The target is an Fe-S oxidoreductase from Candidatus Coatesbacteria.

Target sequence: MKRWYSPDGVRFGCQEGCAFCCRGEPGVVNVEKRERARIAAHLGLEEEEFRRRYCRRIGVGAWSLLEHPNGDCVFITPENLCSIYAVRPRQCRTYPFWRNTLASRATWEREGRECPGIGQGKLHTPADIAAYLRGEGDPS

Starting binder: QRLTEEERERLAYRPIRRHENIEFLKDPERKIVYVEIAPGMKTEEARSILKYLREKYREIGWELIEEQ

The predicted pose of the binder on its target:
Amino acid sequence: MKRWYSPDGVRFGCQEGCAFCCRGEPGVVNVEKRERARIAAHLGLEEEEFRRRYCRRIGVGAWSLLEHPNGDCVFITPENLCSIYAVRPRQCRTYPFWRNTLASRATWEREGRECPGIGQGKLHTPADIAAYLRGEGDPS
Amino acid sequence: QRLTEEERERLAYRPIRRHENIEFLKDPERKIVYVEIAPGMKTEEARSILKYLREKYREIGWELIEEQ
């Protein structure tokens, strides 16, 4: 079955000054073992120290990045920049190209009501999107 | 508790840092967040994440309801 975004793809580009996906309400940013190691190395920390300072256990073997009480990610700066952007988790890197966001044209357009980057910027082809869904590439 | 398609359209929202396998639909008037889990997520992982999210939303005065 062809996807609704074939053959042309969709436009997406993160808008300057936007931190919509990093601020606000409670969420979960999964950080897998390899991602924790990479981020810890980037910060000059041992992985256990990184988990203790910047992560919250959310279940057996499951970790999320920590949030401030107001729901903001601990790595978002006052300038609306991610302080670990170069090594951000795959979940953050591949947004909005997730199976649930791409489930239909309707779900994609609904996401665009919140994310100003949807419909803007670079054209992402169906091949690009397939890579993002495998956790590869960088839509930014 | 099942949402109609019209209710889904009205309530559609995604919280910051949403999970790629979980859809969130927020009703601010009732302070309820409805959550749908993608079929491919492991049951144990889904349960753990939902427990965490329910507690976090309760802390800010919201009830989390798993939607089918």
């Amino acid at each position: 079955m062809k996807r609704w975004y074939s053959p042309d793809g969709v436009r997406f580009g993160c808008q300057e000054g936007c931190a919509f996906c990093c601020r606000g309400e409670p969420g979960v940013v999964n950080v897998e073992k390899r991602e924790r190691a990479r981020i810890a190395a980037h910060l000059g920390l041992e992985e256990e120290e990184f988990r203790r300072r910047y992560c919250r256990r959310i279940g057996v073997g499951a970790w999320s990045l920590l949030e401030h009480p107001n729901g903001d990610c601990v790595f978002i700066t006052p300038e609306n920049l991610c302080s670990i952007y170069a090594v951000r988790p795959r979940q953050c890197r591949t947004y909005p190209f997730w199976r649930n966001t791409l489930a239909s044209r309707a779900t994609w357009e609904r996401e665009g009501r919140e994310c100003p980057g949807i419909g803007q910027g670079k054209l992402h082809t169906p091949a690009d999107i397939a890579a993002y869904l495998r956790g590869e590439g960088d839509p930014s | 508790q099942r949402l109609t398609e019209e209710e889904r359209e009205r309530l559609a929202y995604r919280p910051i840092r949403r999970h790629e396998n979980i859809e969130f639909l927020k009703d601010p008037e009732r302070k309820i967040v409805y959550v749908e889990i993608a079929p491919g997520m492991k049951t144990e992982e889904a349960r753990s994440i939902l427990k965490y999210l329910r507690e976090k939303y309760r802390e800010i005065g919201w009830e989390l309801i798993e939607e089918q």

None of these binders has been made or tested, and all structures and binding effects are predictions.

## Trial 1

The starting binder receives Arg18→Lys and His19→Asp. Arg18 lies against target Trp98, forms a salt bridge with Glu111 and hydrogen-bonds through its backbone to Gln91; His19 contacts target Val28 and Asn30. Predicted binding is about the same, so the start remains the working design. The pose shifts and only the hydrogen bonds to Gln91 and Asn30 persist at these positions, suggesting that the other contacts are dispensable here.

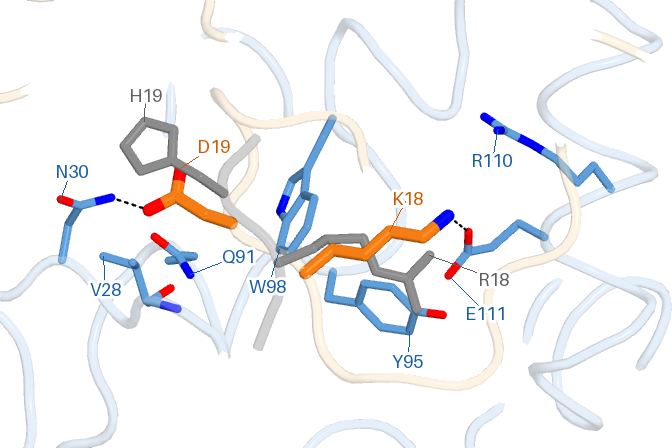
Arg18→Lys and His19→Asp near Asn30, Gln91 and Glu111, with old side chains gray, new ones orange and target residues blue. In every panel, a dashed line is a polar contact in that particular model; the text counts only contacts that most of the models share.

## Trial 2

Arg17→Ser shortens a binder loop residue that hydrogen-bonds to the backbone of target Cys21, Cys22, Val28 and Gly71 and pairs with Glu67. The change is predicted to improve binding and is kept. Ser17 hardly touches the target, but binder Arg18 takes over the contacts with Cys22, Gly71 and Glu67, and Ile16 reaches target Glu111. The benefit probably comes from this rearrangement of the loop.

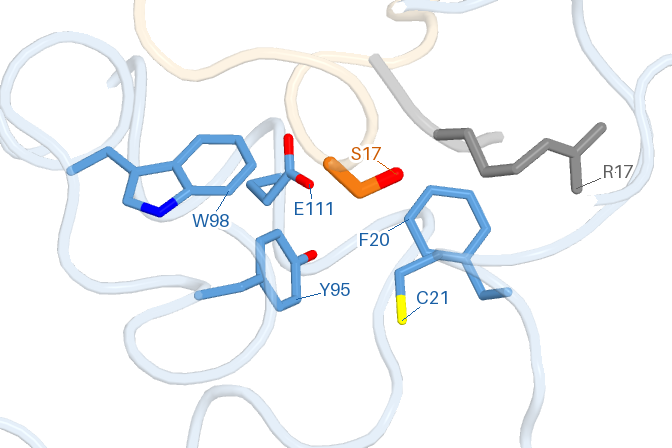
Arg17→Ser near target Cys21, Tyr95 and Trp98, with the old binder laid onto the new pose.

## Trial 3

Tyr52→Trp, Leu53→Phe and Lys56→Arg alter the binder's second helix. Tyr52 rests on target Arg56 and hydrogen-bonds to Glu67, while Leu53 and Lys56 both touch target Pro26. Predicted binding is much weaker, and the changes are dropped. No reliable pose emerges. The larger side chains may crowd this face, though no single one can be blamed.

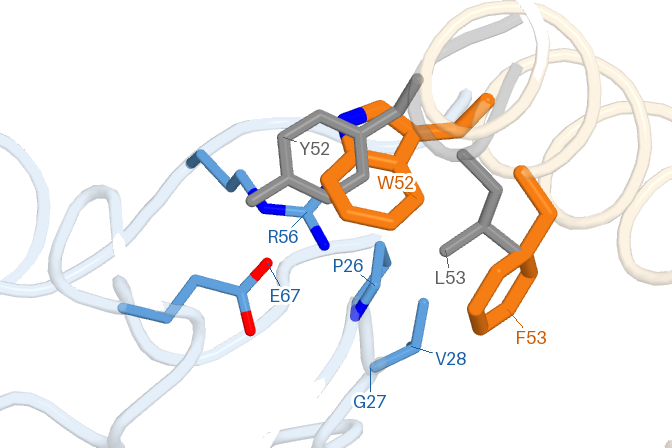
Tyr52→Trp and Leu53→Phe beside target Pro26, Arg56 and Glu67.

## Trial 4

Arg18→Lys, His19→Asn and Glu20→Pro rewrite part of the loop. Arg18 reaches target Glu67 and nearby backbone, His19 contacts Val28 and Asn30, and Glu20 pairs with Arg90 and touches Trp98. The variant is predicted to bind better and becomes the working design.

Lys18 lies along target Glu25 and Gly27, Asn19 hydrogen-bonds to Asn30 and the Val28 backbone, and Pro20 sits against Gln91 and Trp98. Proline may stiffen the loop while offering a nonpolar surface to the tryptophan, but the changes share the credit.

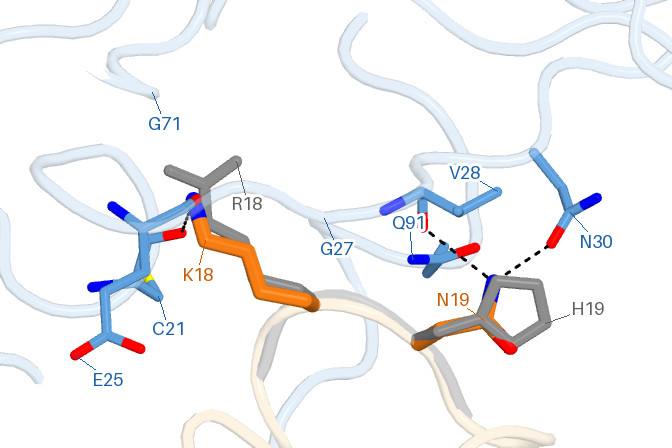
Arg18→Lys and His19→Asn among target Glu25, Val28, Asn30 and Gln91.

## Trial 5

This trial combines Ser17→Val, Ile22→Thr and Tyr52→Glu. Ser17 touches target Tyr95, Ile22 covers Val28, and Tyr52 contacts Arg56 and Glu67. The set is computed to be strongly unfavorable and is discarded. The complex cannot be placed with confidence; lost nonpolar contact and a new negative charge near Glu67 are both plausible causes.

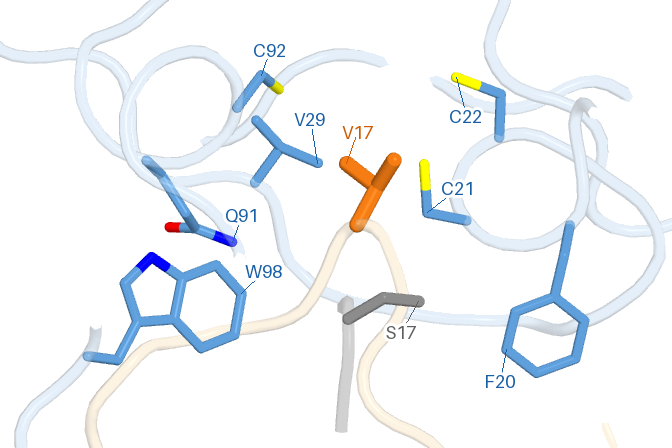
Ser17→Val near target Phe20, Cys21 and Trp98, with the variant laid onto the earlier pose.

## Trial 6

The changes are Phe24→Asn, Lys56→Met and Ile60→Leu. Binder Lys56 rests on target Pro26, which Phe24 and Ile60 only graze. Predicted binding is stronger, and all three are carried forward. Met56 spans target Pro26 and Pro69, Leu60 settles onto Pro26, and Asn24 makes no lasting contact. Flexible nonpolar side chains probably suit the proline rings, although no change is tested alone.

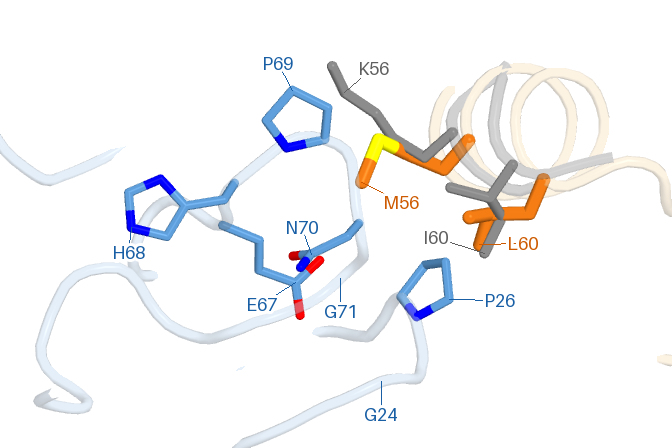
Lys56→Met and Ile60→Leu around target Pro26 and Pro69.

## Trial 7

Lys26→Ala trims a residue on the binder's first strand that lies against target Glu25 and forms a salt bridge with it. This change alone is predicted to impair binding severely and is not kept. No dependable pose is found. Alanine has neither lysine's reach nor its charge, so the pairing with Glu25 appears to be an anchor.

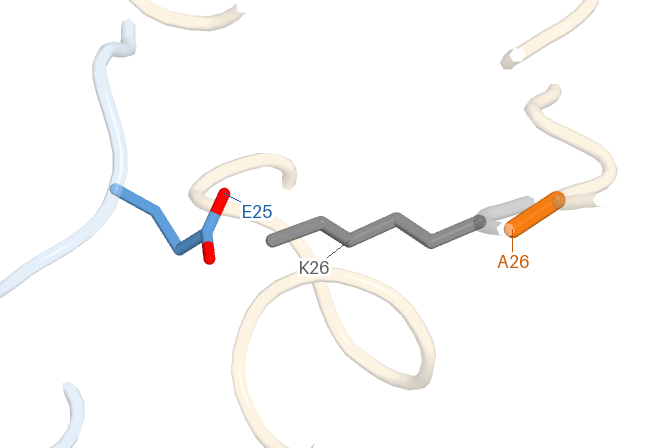
Lys26→Ala opposite target Glu25, with the variant laid onto the earlier pose.

## Trial 8

Pro15→Gln and Ser17→Arg change the loop. Pro15 has no steady contact with the target, and Ser17 just brushes Trp98, Asn100 and Glu111. The variant is superior by the score and becomes the working design.

Arg17 forms a salt bridge with target Glu111 and lies against Asn100 and Thr101, a different site from the one it held at the start. Gln15 makes little contact, while binder Ile16 gains target Cys115. The new charge pair is a likely contributor, though removing proline may also let the loop adjust.

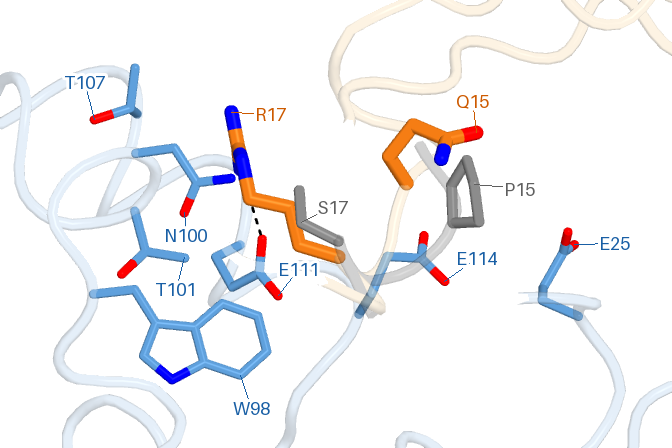
Ser17→Arg and Pro15→Gln near target Asn100, Thr101 and Glu111.

## Trial 9

Ile16→Asn, Ser48→Ala and Tyr57→Trp come together. Ile16 nestles among target Phe20, Cys21, Tyr95, Glu114 and Cys115; Ser48 touches Ile58; and Tyr57 hydrogen-bonds to Glu25 and rests on Pro26. Predicted binding is weaker, so the working design stands.

Asn16 turns to the backbone of target Pro26, Ala48 scarcely reaches Ile58, and Trp57 lacks the hydrogen bond. The binder's first helix also loses target Arg110. A polar residue probably fits poorly in the largely hydrophobic site that Ile16 fills.

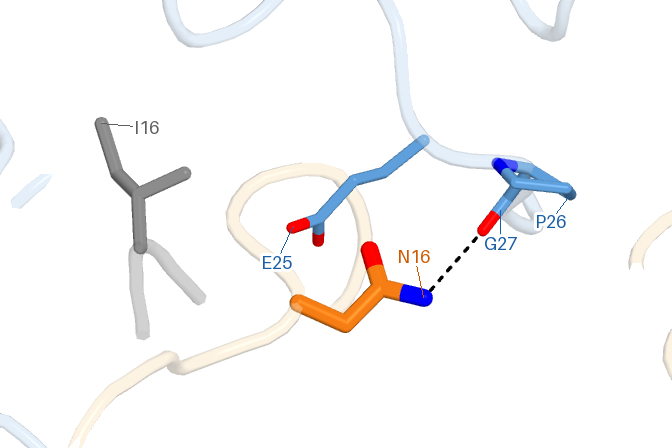
Ile16→Asn near target Glu25, Pro26 and Gly27, with the old binder laid onto the new pose.

## Trial 10

Ile16→Asn and Tyr57→Trp return with Glu45→Ile. Ile16 and Tyr57 start from the same contacts, and Glu45 touches target Ala62. The variant is predicted to bind far worse and is set aside. It has no trustworthy pose. The repeated changes may again be costly, and the steeper fall could reflect Ile45 or the absence of Ala48.

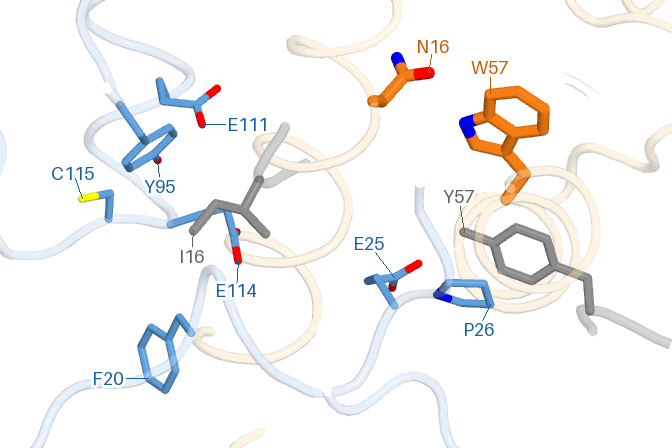
Ile16→Asn and Tyr57→Trp near target Phe20, Tyr95, Glu25 and Pro26, with the variant laid onto the earlier pose.

## Trial 11

Tyr52→Glu, on its own, replaces the ring that rests on target Arg56 and hydrogen-bonds to Glu67. The change is computed to be highly unfavorable and is dropped. Glu52 only grazes Arg56 and loses the hydrogen bond. Its charge is probably unwelcome near Glu67, and this change could be enough to explain trial 5.

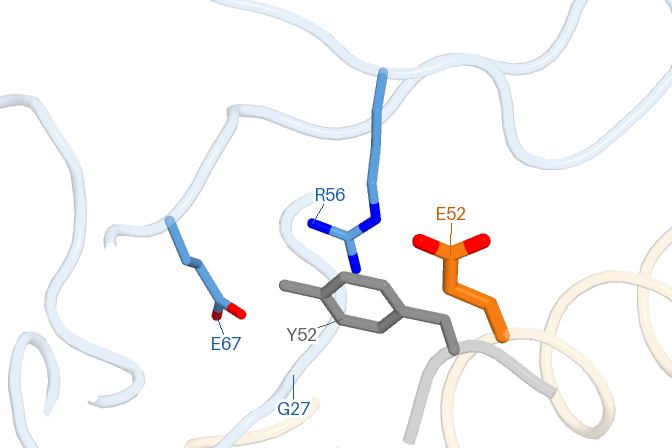
Tyr52→Glu near target Arg56 and Glu67.

## Trial 12

Tyr52→Phe and Tyr57→Phe remove the hydroxyls that hydrogen-bond to target Glu67 and Glu25, respectively. Predicted binding is far weaker, and both tyrosines stay. The variant cannot be positioned reliably. Since the rings remain, at least one hydroxyl seems important.

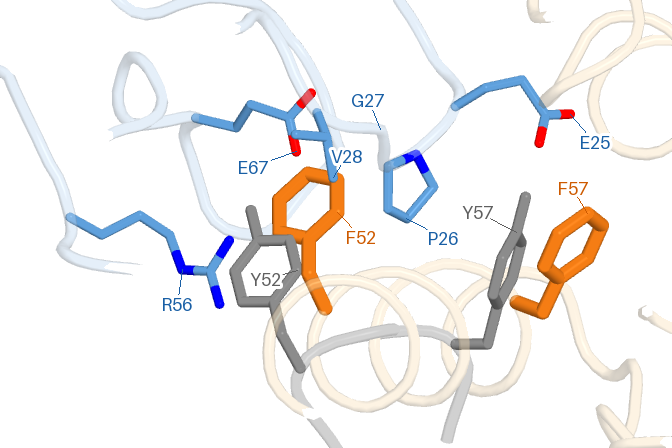
Tyr52→Phe and Tyr57→Phe near target Glu67 and Glu25, with the variant laid onto the earlier pose.

## Trial 13

Here the changes are Arg14→Ala, Ile16→Val and Ser48→Arg. Arg14 brushes target Glu114, Ile16 fills the site around Phe20 and Tyr95, and Ser48 touches Ile58. The result is inferior by the score and is not adopted.

Ala14 still only skims Glu114. Val16 keeps target Phe20 and Cys21 but loses Tyr95, Glu114 and Cys115, and Arg48 comes close to target Arg57. An underfilled site and charge repulsion may both contribute.

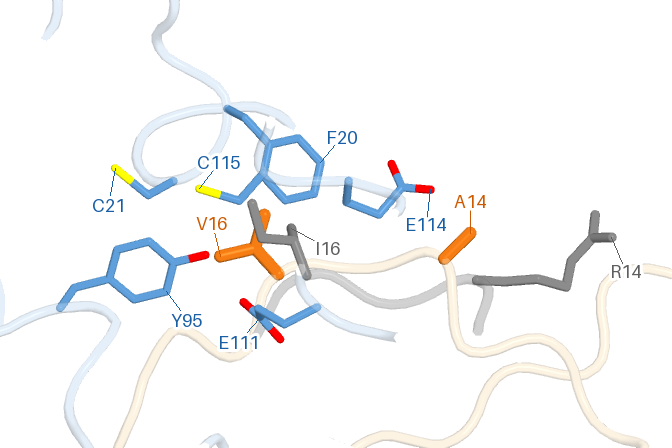
Ile16→Val and Arg14→Ala near target Phe20, Tyr95 and Glu114.

## Trial 14

Tyr13→Glu, Lys18→Leu and Asn24→Arg are applied together. Tyr13 lies against target Arg110 and Arg113, Lys18 contacts Arg23, Glu25 and Gln91, and Asn24 hardly reaches Glu25. The set is predicted to impair binding greatly and is discarded.

Arg24 gains a salt bridge with target Glu25, but Glu13 has only a backbone hydrogen bond to Arg113, and Leu18 touches only Gly27. Binder Ile16 loses part of its site, and Arg17 approaches the like-charged target Arg110. The added bridge apparently cannot offset the disturbed loop.

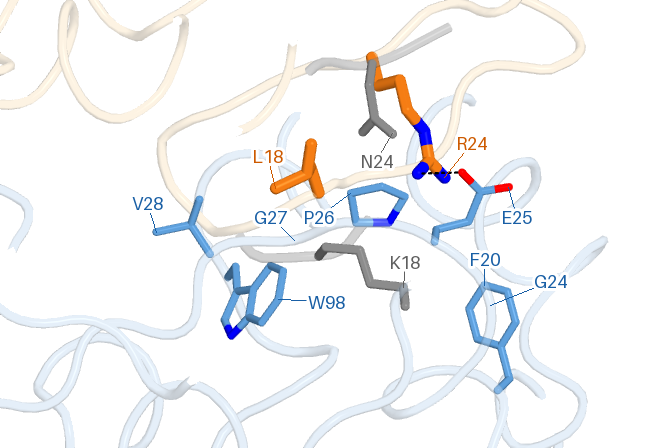
Lys18→Leu and Asn24→Arg near target Glu25 and Gly27.

## Trial 15

Glu44→Asp shortens a second-helix residue that touches target Gly59 and hydrogen-bonds to the Val60 backbone. Predicted binding is essentially unchanged, and Glu44 stays. Asp44 barely reaches these residues, so the contacts probably contribute little.

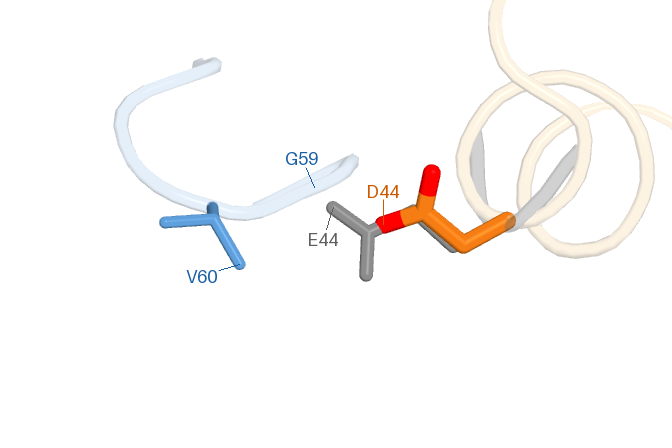
Glu44→Asp beside target Gly59 and Val60.

## Trial 16

This trial makes Asn21→Asp, Ile22→Lys and Leu60→Phe. Asn21 grazes target Asn100, Ile22 covers Val28, and Leu60 rests on Pro26 and Asn70. The variant is predicted to bind much worse and is dropped. Its pose is too uncertain to read contacts from; a charge against Val28 or excess bulk beside Pro26 could be responsible.

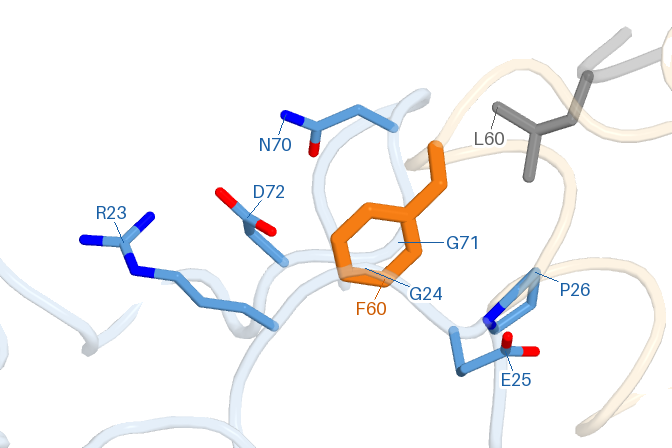
Leu60→Phe near target Pro26 and Asn70, with the variant laid onto the earlier pose.

## Final design

The best design is that of trial 8, which is predicted to bind far better than the start, with a confidently modelled interface. It carries Pro15→Gln, Arg18→Lys, His19→Asn, Glu20→Pro, Phe24→Asn, Lys56→Met and Ile60→Leu, and has arginine again at position 17.

Final sequence: QRLTEEERERLAYRQIRKNPNIENLKDPERKIVYVEIAPGMKTEEARSILKYLREMYRELGWELIEEQ

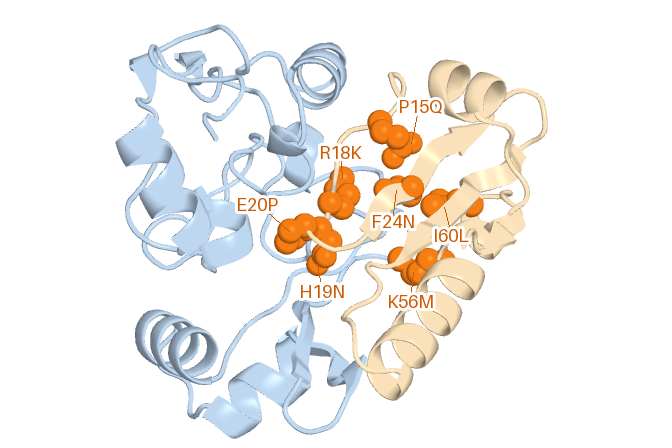
The final complex, with the target pale blue, the binder pale orange and side chains that differ from the start as orange spheres.

## What the target wants

The clearest predicted preferences are for a positive binder Lys26 opposite target Glu25 and for Tyr52 between target Arg56 and Glu67. The predictions also favor a hydroxyl on Tyr57 facing Glu25, and nonpolar Leu53, Met56 and Leu60 around target Pro26, though these were changed only in combinations.

On the same combined evidence, they favor a full-sized hydrophobic Ile16 against target Phe20 and Tyr95, Arg17 paired with Glu111, polar Lys18 and Asn19 bonding to target backbone, Pro20 against Trp98, and Ile22 over Val28. Binder position 44 tolerates a shorter acid.

The predictions argue against removing Lys26 or placing an acid at binder position 52. More tentatively, they disfavor small or polar residues at 16 and 22, a positive charge at 48 near target Arg57, and bulkier aromatics along the second helix.